The target is a transcription regulator TrmB N-terminal domain-containing protein from the DPANN group.

Target sequence: MEQDSIMIGIFGRTPALRVFDFLLDNNIFDYTKTDIAKGAGITRPTLYKIWDKFIKWGLVVKTRKINRTQLYKINLQSPIVKKVMEIEMKVSLQEIEPKRNNIMKPVAARL

Starting minibinder sequence: MSLLQQIIERLKEFSEALVIYADFGVTVLIRKGYSEEGVEELGQEIVYRYLRMRGYSEKDAKKIAEELIKAYLKVRKELEQ

The two are predicted to dock like this:
Amino acid sequence: MEQDSIMIGIFGRTPALRVFDFLLDNNIFDYTKTDIAKGAGITRPTLYKIWDKFIKWGLVVKTRKINRTQLYKINLQSPIVKKVMEIEMKVSLQEIEPKRNNIMKPVAARL
Amino acid sequence: MSLLQQIIERLKEFSEALVIYADFGVTVLIRKGYSEEGVEELGQEIVYRYLRMRGYSEKDAKKIAEELIKAYLKVRKELEQ
């Protein structure tokens, strides 16, 4: 069963979050804008409406051109991208700490 | 070059995003004072859940989480010496 990311679960399946999730899931590769829209499950006009913000806010970087077409990938060095990843990690940790077991208590709780 | 970037360079068989995510989880667990065994076990669970949310099968998510966290901790320890 496919599940939505933590960010989509919190904020909904917006076009911006669909694009963000696609790029993060596929962070090793770069893509054309056409392929990004296809991979995110949105239309090309929808991508064009949000794309300037992805560039302006540094969420993606230009990588290379193939046959005059610009490719992009997620910018893992972006503080914004890193903060989203930290949110996902912290939600995951919150879900396991109270439910897991008693032998892995934080040191502060042991004093 | 930062410790994280050095770890990423050593762990190229894993995606850079997964290594960054593991680093966030392990770093938080260490800061909270978990034992080495606790960091490894909870770190694997955090990565496992992340991979399951991203659509990996139970088998693949468990295998990748174990391999990633063990490799990450080994490399981190080597680089901190």

The structures and binding effects described here may be plausible, but all are computed and none has been measured.

## Gly38→Tyr

The Gly38→Tyr mutant is predicted to bind far worse than the starting design, which remains the incumbent. Gly38, in helix 3 of the binder, only grazes target Met104, and with tyrosine there the complex cannot be modelled with confidence. The site may lack room for an aromatic ring, or may depend on the backbone freedom of glycine, but no reliable structure is available to settle the matter.

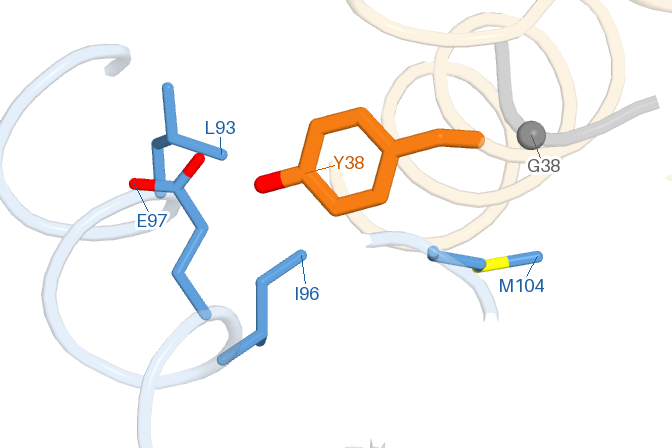
Gly38→Tyr laid onto the earlier design's pose, with the old residue in gray, the new side chain in orange and target Leu93, Ile96, Glu97 and Met104 in blue. Dashes in these pictures mark polar contacts in a single prediction; some don't hold up in repeat predictions, and the text doesn't count them.

## Val28→Glu

Val28→Glu comes out ahead in the prediction and becomes the incumbent. The original valine, in binder helix 2, rests against target Met89. Glutamate keeps that contact and also reaches target Leu93, although binder Ile20 loses touch with target Leu76. Since no salt bridge appears, the benefit may come from length: the methylene groups of glutamate can lie along a hydrophobic surface while the carboxylate stays solvated.

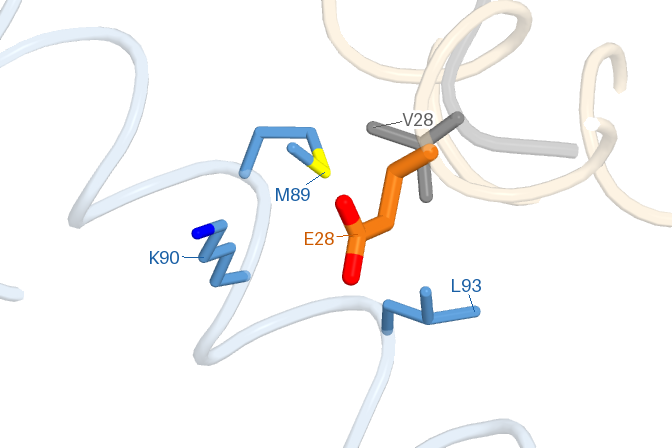
Val28→Glu beside target Met89, Lys90 and Leu93.

## Leu29→Phe

With Leu29→Phe, the design is expected to be a much weaker binder, so leucine stays. Either side chain at this helix 2 position meets target Leu93, and the mutant even adds contacts from binder Ile46 to target Met89 and Ser92. The contacts therefore do not explain the loss, though a rigid ring may fit poorly in a space suited to leucine.

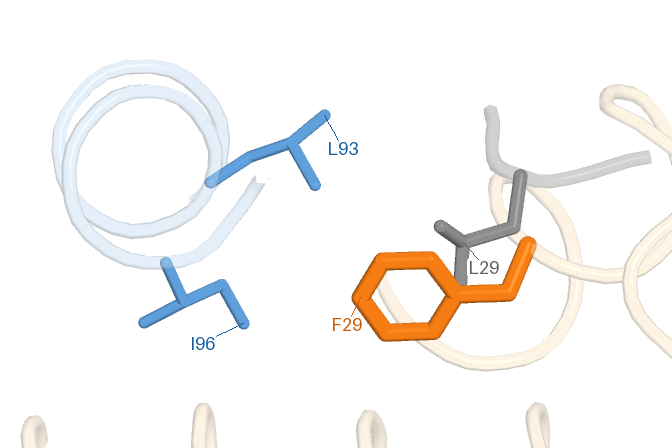
Leu29→Phe with target Leu93 and Ile96.

## Phe24→Leu

Phe24→Leu is predicted to bind better and is carried forward alongside Glu28. From helix 2, phenylalanine spreads across target Lys82, Met85, Glu86 and Met89. Leucine touches only Met85 and Glu86 of that set, while binder Tyr21 gains a contact with target Met85. A smaller hydrophobic side chain perhaps lets the helices settle together more comfortably, which would make fit more important here than breadth of contact.

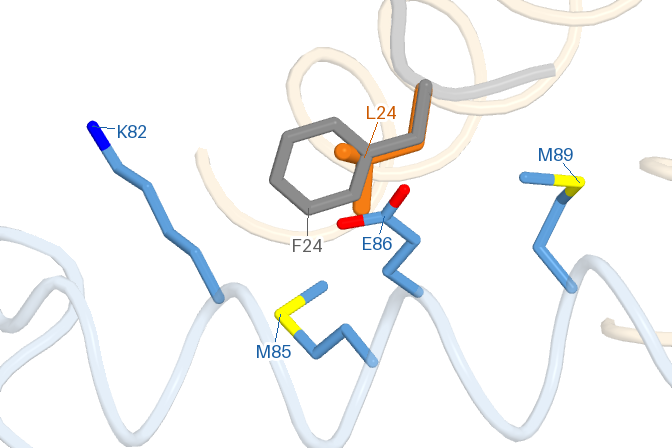
Phe24→Leu among target Lys82, Met85, Glu86 and Met89.

## Met53→Ala

Met53→Ala leaves predicted binding about the same, and the incumbent stands. The methionine, in binder helix 3, lies against target Ile6, whereas alanine makes no lasting contact with the target. That the side chain can be truncated at so little cost suggests that this hydrophobic contact contributes little.

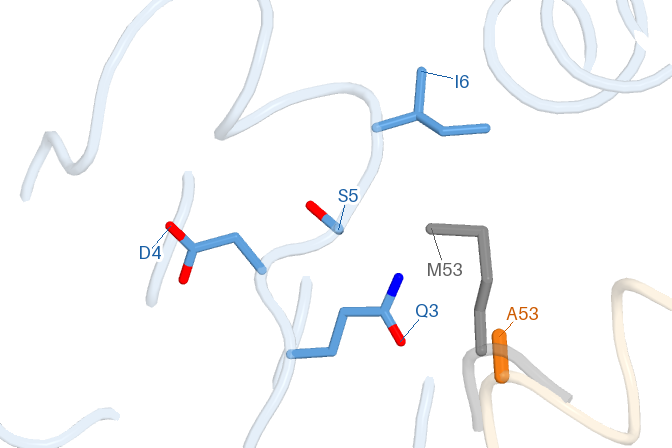
Met53→Ala near target Gln3, Asp4, Ser5 and Ile6.

## Gln5→Glu

The Gln5→Glu mutant is level with the incumbent by the score and is not retained. Gln5, in binder helix 1, forms a hydrogen bond with target Gln77. Glutamate has a similar shape but lacks the amide donor, and it only brushes that residue. The hydrogen bond appears dispensable, as is common where water can take over a polar interaction.

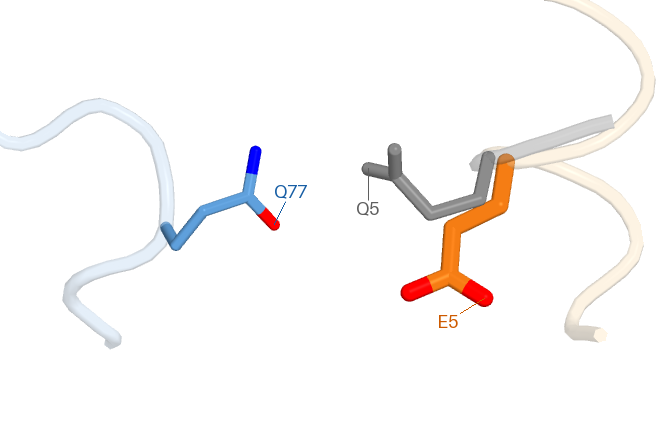
Gln5→Glu next to target Gln77.

## Leu24→His/Glu28→Leu/Tyr34→Phe

The triple mutant Leu24→His/Glu28→Leu/Tyr34→Phe comes out far behind in the prediction and is discarded. In the incumbent, Leu24 lies against target Met85 and Glu86, and Glu28 meets target Met89 while sitting near the like charge of Glu86. Binder Tyr34, in the loop after helix 2, hydrogen-bonds to target Glu97 and leans on target Lys105.

The mutant yields no trustworthy bound arrangement. Histidine makes position 24 more polar, leucine removes the charge at 28, and phenylalanine lacks the hydrogen-bonding hydroxyl at 34. Any of these could matter, and their effects cannot be separated.

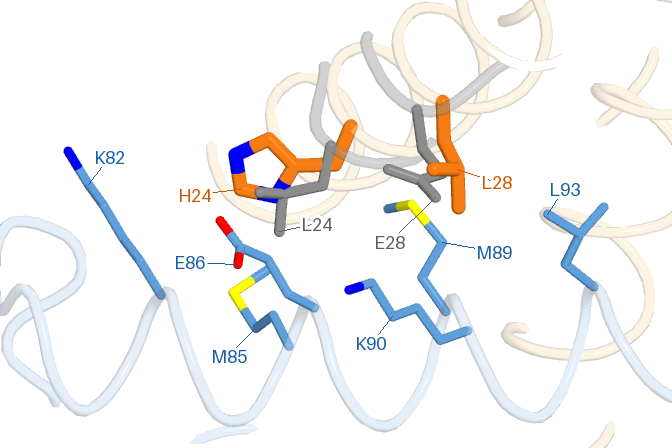
Leu24→His and Glu28→Leu with target Lys82, Met85, Glu86, Met89, Lys90 and Leu93.

## Met53→Lys

Met53→Lys is expected to bind about as well as the incumbent, which keeps its methionine. Lysine gives up the packing against target Ile6 and makes only glancing contact with target Glu88. Despite the opposite charges, no salt bridge forms, and the result again suggests a tolerant position.

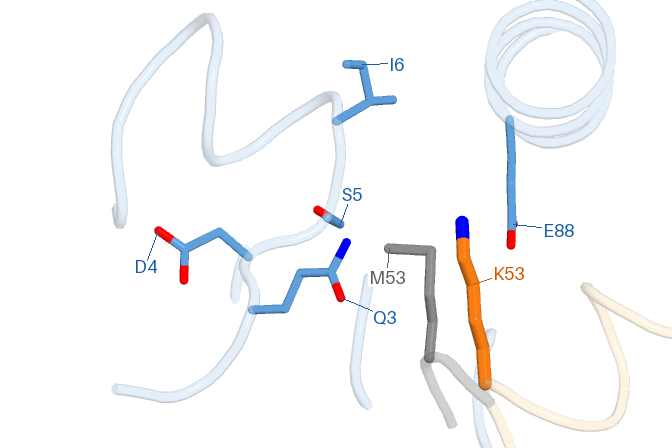
Met53→Lys with target Gln3 through Ile6, and Glu88.

## Gly25→Ala/Leu42→Ile/Met53→Glu

Together, Gly25→Ala/Leu42→Ile/Met53→Glu make no appreciable difference to the prediction, and the set is not adopted. Binder position 25, in helix 2, skims target Met89 as either glycine or alanine. In helix 3, position 42 exchanges target Ile96 for Arg100, and Glu53 still meets target Ile6 but lies close to the negative charge of target Glu88. Binder Lys32 also loses its contact with target Leu93. The substitutions may each be neutral, or small gains and losses may cancel.

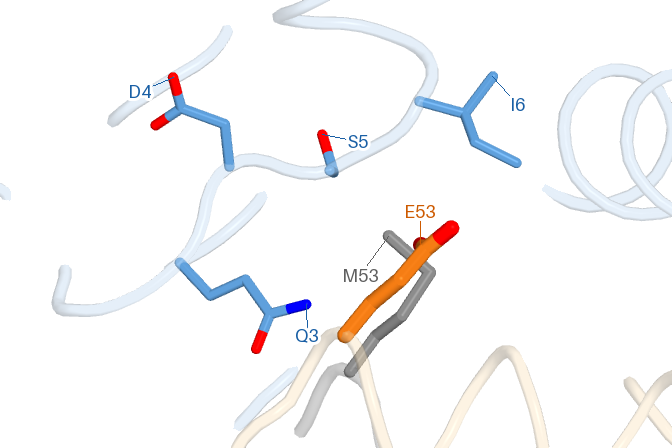
Met53→Glu beside target Gln3, Asp4, Ser5 and Ile6.

## Ala17→Trp

Ala17→Trp is inferior by the score, and alanine is retained. Early in binder helix 2, alanine already touches target Asn27 and Leu76, and the much larger indole finds no further partner. Farther away, binder Glu41 and Leu42 gain contacts with target Arg100. One reading is that the added bulk nudges the binder into a less favorable seating, although the contacts alone do not establish a cause.

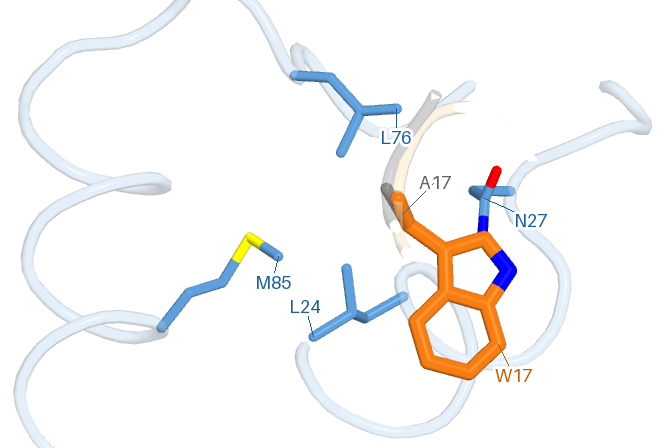
Ala17→Trp among target Leu24, Asn27, Leu76 and Met85.

## Tyr21→Ile

The prediction makes Tyr21→Ile a weaker binder, leaving the incumbent in place. Tyr21, in binder helix 2, lies against target Met85 and Met89 and hydrogen-bonds to the backbone of the latter. Isoleucine keeps only the Met85 contact. Binder Leu24 and Ile46 now touch target Met89, but this apparently does not make up for the reach and hydroxyl group of tyrosine.

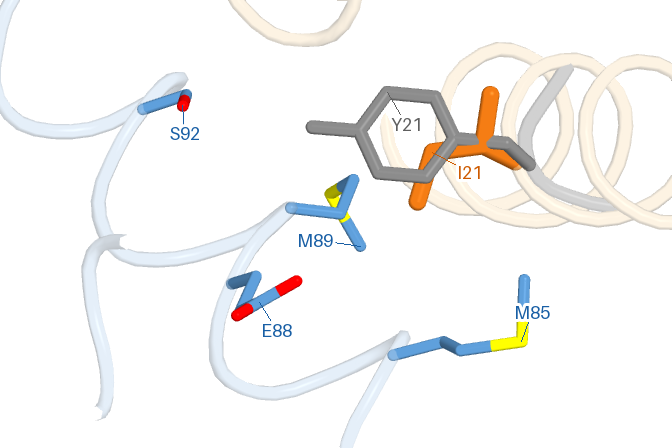
Tyr21→Ile with target Met85, Glu88, Met89 and Ser92.

## Ser15→Asn/Gly25→Ala/Ile46→Leu

The Ser15→Asn/Gly25→Ala/Ile46→Leu mutant is expected to be a stronger binder, and all three substitutions pass into the incumbent. In the binder loop before helix 2, Asn15 forms a hydrogen bond with target Asn27, which serine scarcely reaches. In helix 3, Ile46 meets only target Leu93, whereas Leu46 lies across target Met89, Ser92, Leu93 and Ile96. Position 25 stays in marginal contact with target Met89. Elsewhere, binder Ala17 and Tyr21 lose their contacts with target Asn27 and Met85, respectively.

The new hydrogen bond and the wider packing of leucine, which branches farther from the backbone than isoleucine, are both plausible sources of the gain. No mutant isolates either.

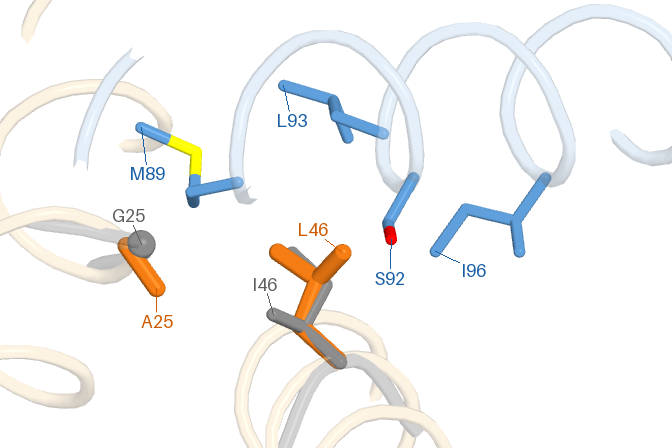
Ile46→Leu and Gly25→Ala with target Met89, Ser92, Leu93 and Ile96.

## Leu24→Tyr

Leu24→Tyr is predicted to bind worse than the new incumbent and is dropped. Tyrosine keeps the contacts with target Met85 and Glu86 and adds target Lys82. Meanwhile, binder Glu28 moves clear of the like charge of target Glu86 but loses target Lys90, and binder Met53 loses target Ser5. Both phenylalanine and tyrosine thus touch more of the target than leucine yet rank below it, which suggests that a bulky ring is awkward here.

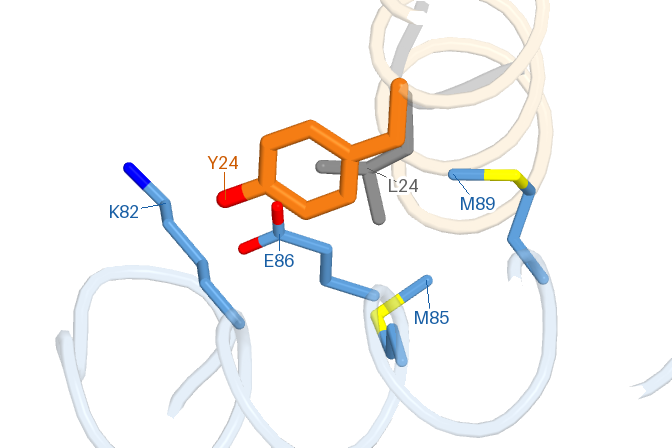
Leu24→Tyr among target Lys82, Met85, Glu86 and Met89.

## Arg49→Met

Arg49→Met comes out roughly even in the prediction, so arginine remains. From binder helix 3, Arg49 forms a salt bridge with target Glu95 and rests on target Ile96. Methionine forfeits the bridge, keeps Ile96 and adds target Ser92, while binder Met53 parts from target Ser5. Either the new packing compensates, or the ion pair is worth little.

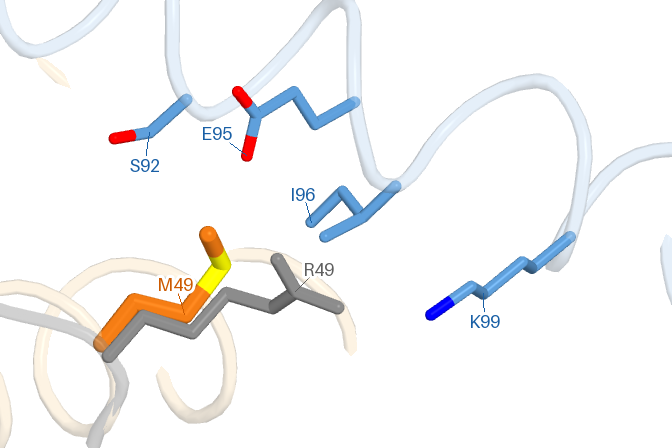
Arg49→Met near target Ser92, Glu95, Ile96 and Lys99.

## Leu42→Lys

Predicted binding is essentially unchanged by Leu42→Lys, which is not carried forward. Both residues contact target Ile96 from binder helix 3. The aliphatic stem of lysine can probably stand in for leucine, provided that its amino group remains exposed to water.

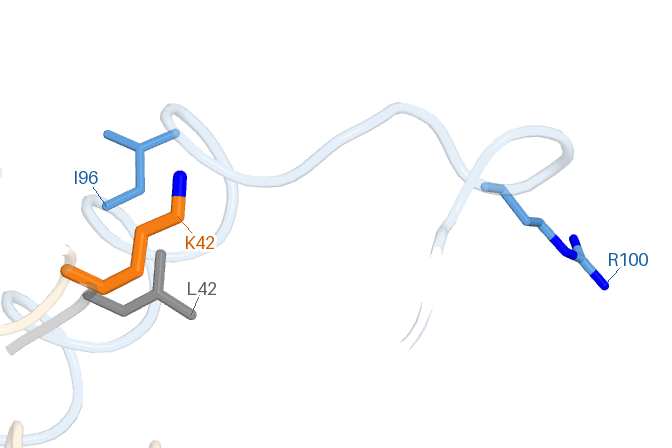
Leu42→Lys beside target Ile96 and Arg100.

## Arg49→Val

By the score, Arg49→Val is comparable to the incumbent and does not replace it. The short valine loses the salt bridge to target Glu95 and only grazes target Ser92 and Ile96. Because it offers little packing in exchange, the simplest inference from both substitutions at position 49 is that the salt bridge adds little net stability.

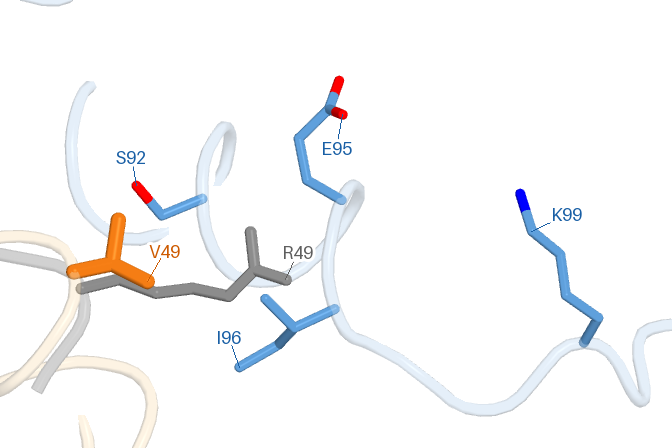
Arg49→Val with target Ser92, Glu95, Ile96 and Lys99.

## Glu41→Asp

Glu41→Asp is predicted to bind much as the incumbent does, and glutamate is kept. Neither acid holds a persistent contact with the target from this helix 3 position, so shortening the side chain removes no direct interaction. Binder Lys32 loses its packing against target Leu93, without evident cost.

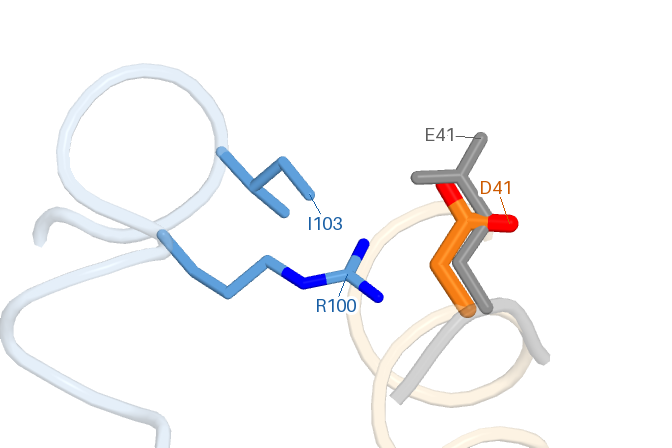
Glu41→Asp with target Arg100 and Ile103.

## What the predictions favor

The best design overall carries Ser15→Asn/Phe24→Leu/Gly25→Ala/Val28→Glu/Ile46→Leu. It is predicted to bind far better than the starting design, and its interface is modelled with confidence.

Final sequence: MSLLQQIIERLKEFNEALVIYADLAVTELIRKGYSEEGVEELGQELVYRYLRMRGYSEKDAKKIAEELIKAYLKVRKELEQ

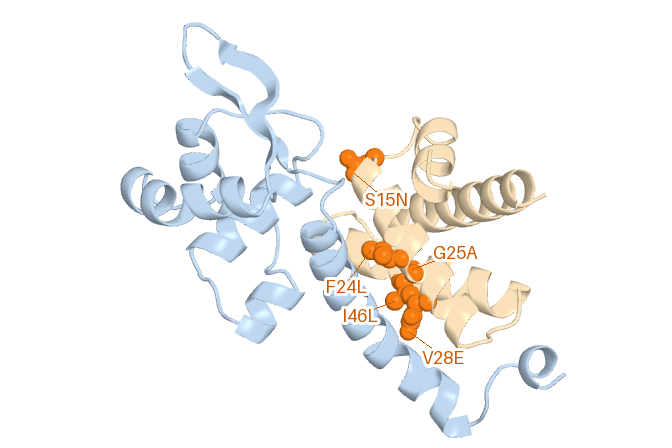
The whole final complex, with the target in pale blue, the binder in pale orange and the side chains that differ from the start as orange spheres.

The predictions favor a binder whose helices 2 and 3 cover the hydrophobic stripe formed by target Met85, Met89, Leu93 and Ile96. On the binder, this means leucine at 24 and 29, tyrosine at 21, a small residue at 17, and glutamate in preference to valine at 28. Asn15, Ala25 and Leu46 are supported as a group. Binder Ile20 covers target Leu76 and Met85, and binder Lys32 and Tyr34 make polar contacts with target Glu97, but none of these is tested alone.

Binder positions 5, 41, 42, 49 and 53 tolerate the substitutions tried, even those that remove a hydrogen bond or salt bridge. The predictions chiefly disfavor replacing Tyr21 with a shorter aliphatic residue and placing large aromatic side chains at binder positions 17, 24, 29 or 38, with the heaviest single-substitution penalties at 29 and 38.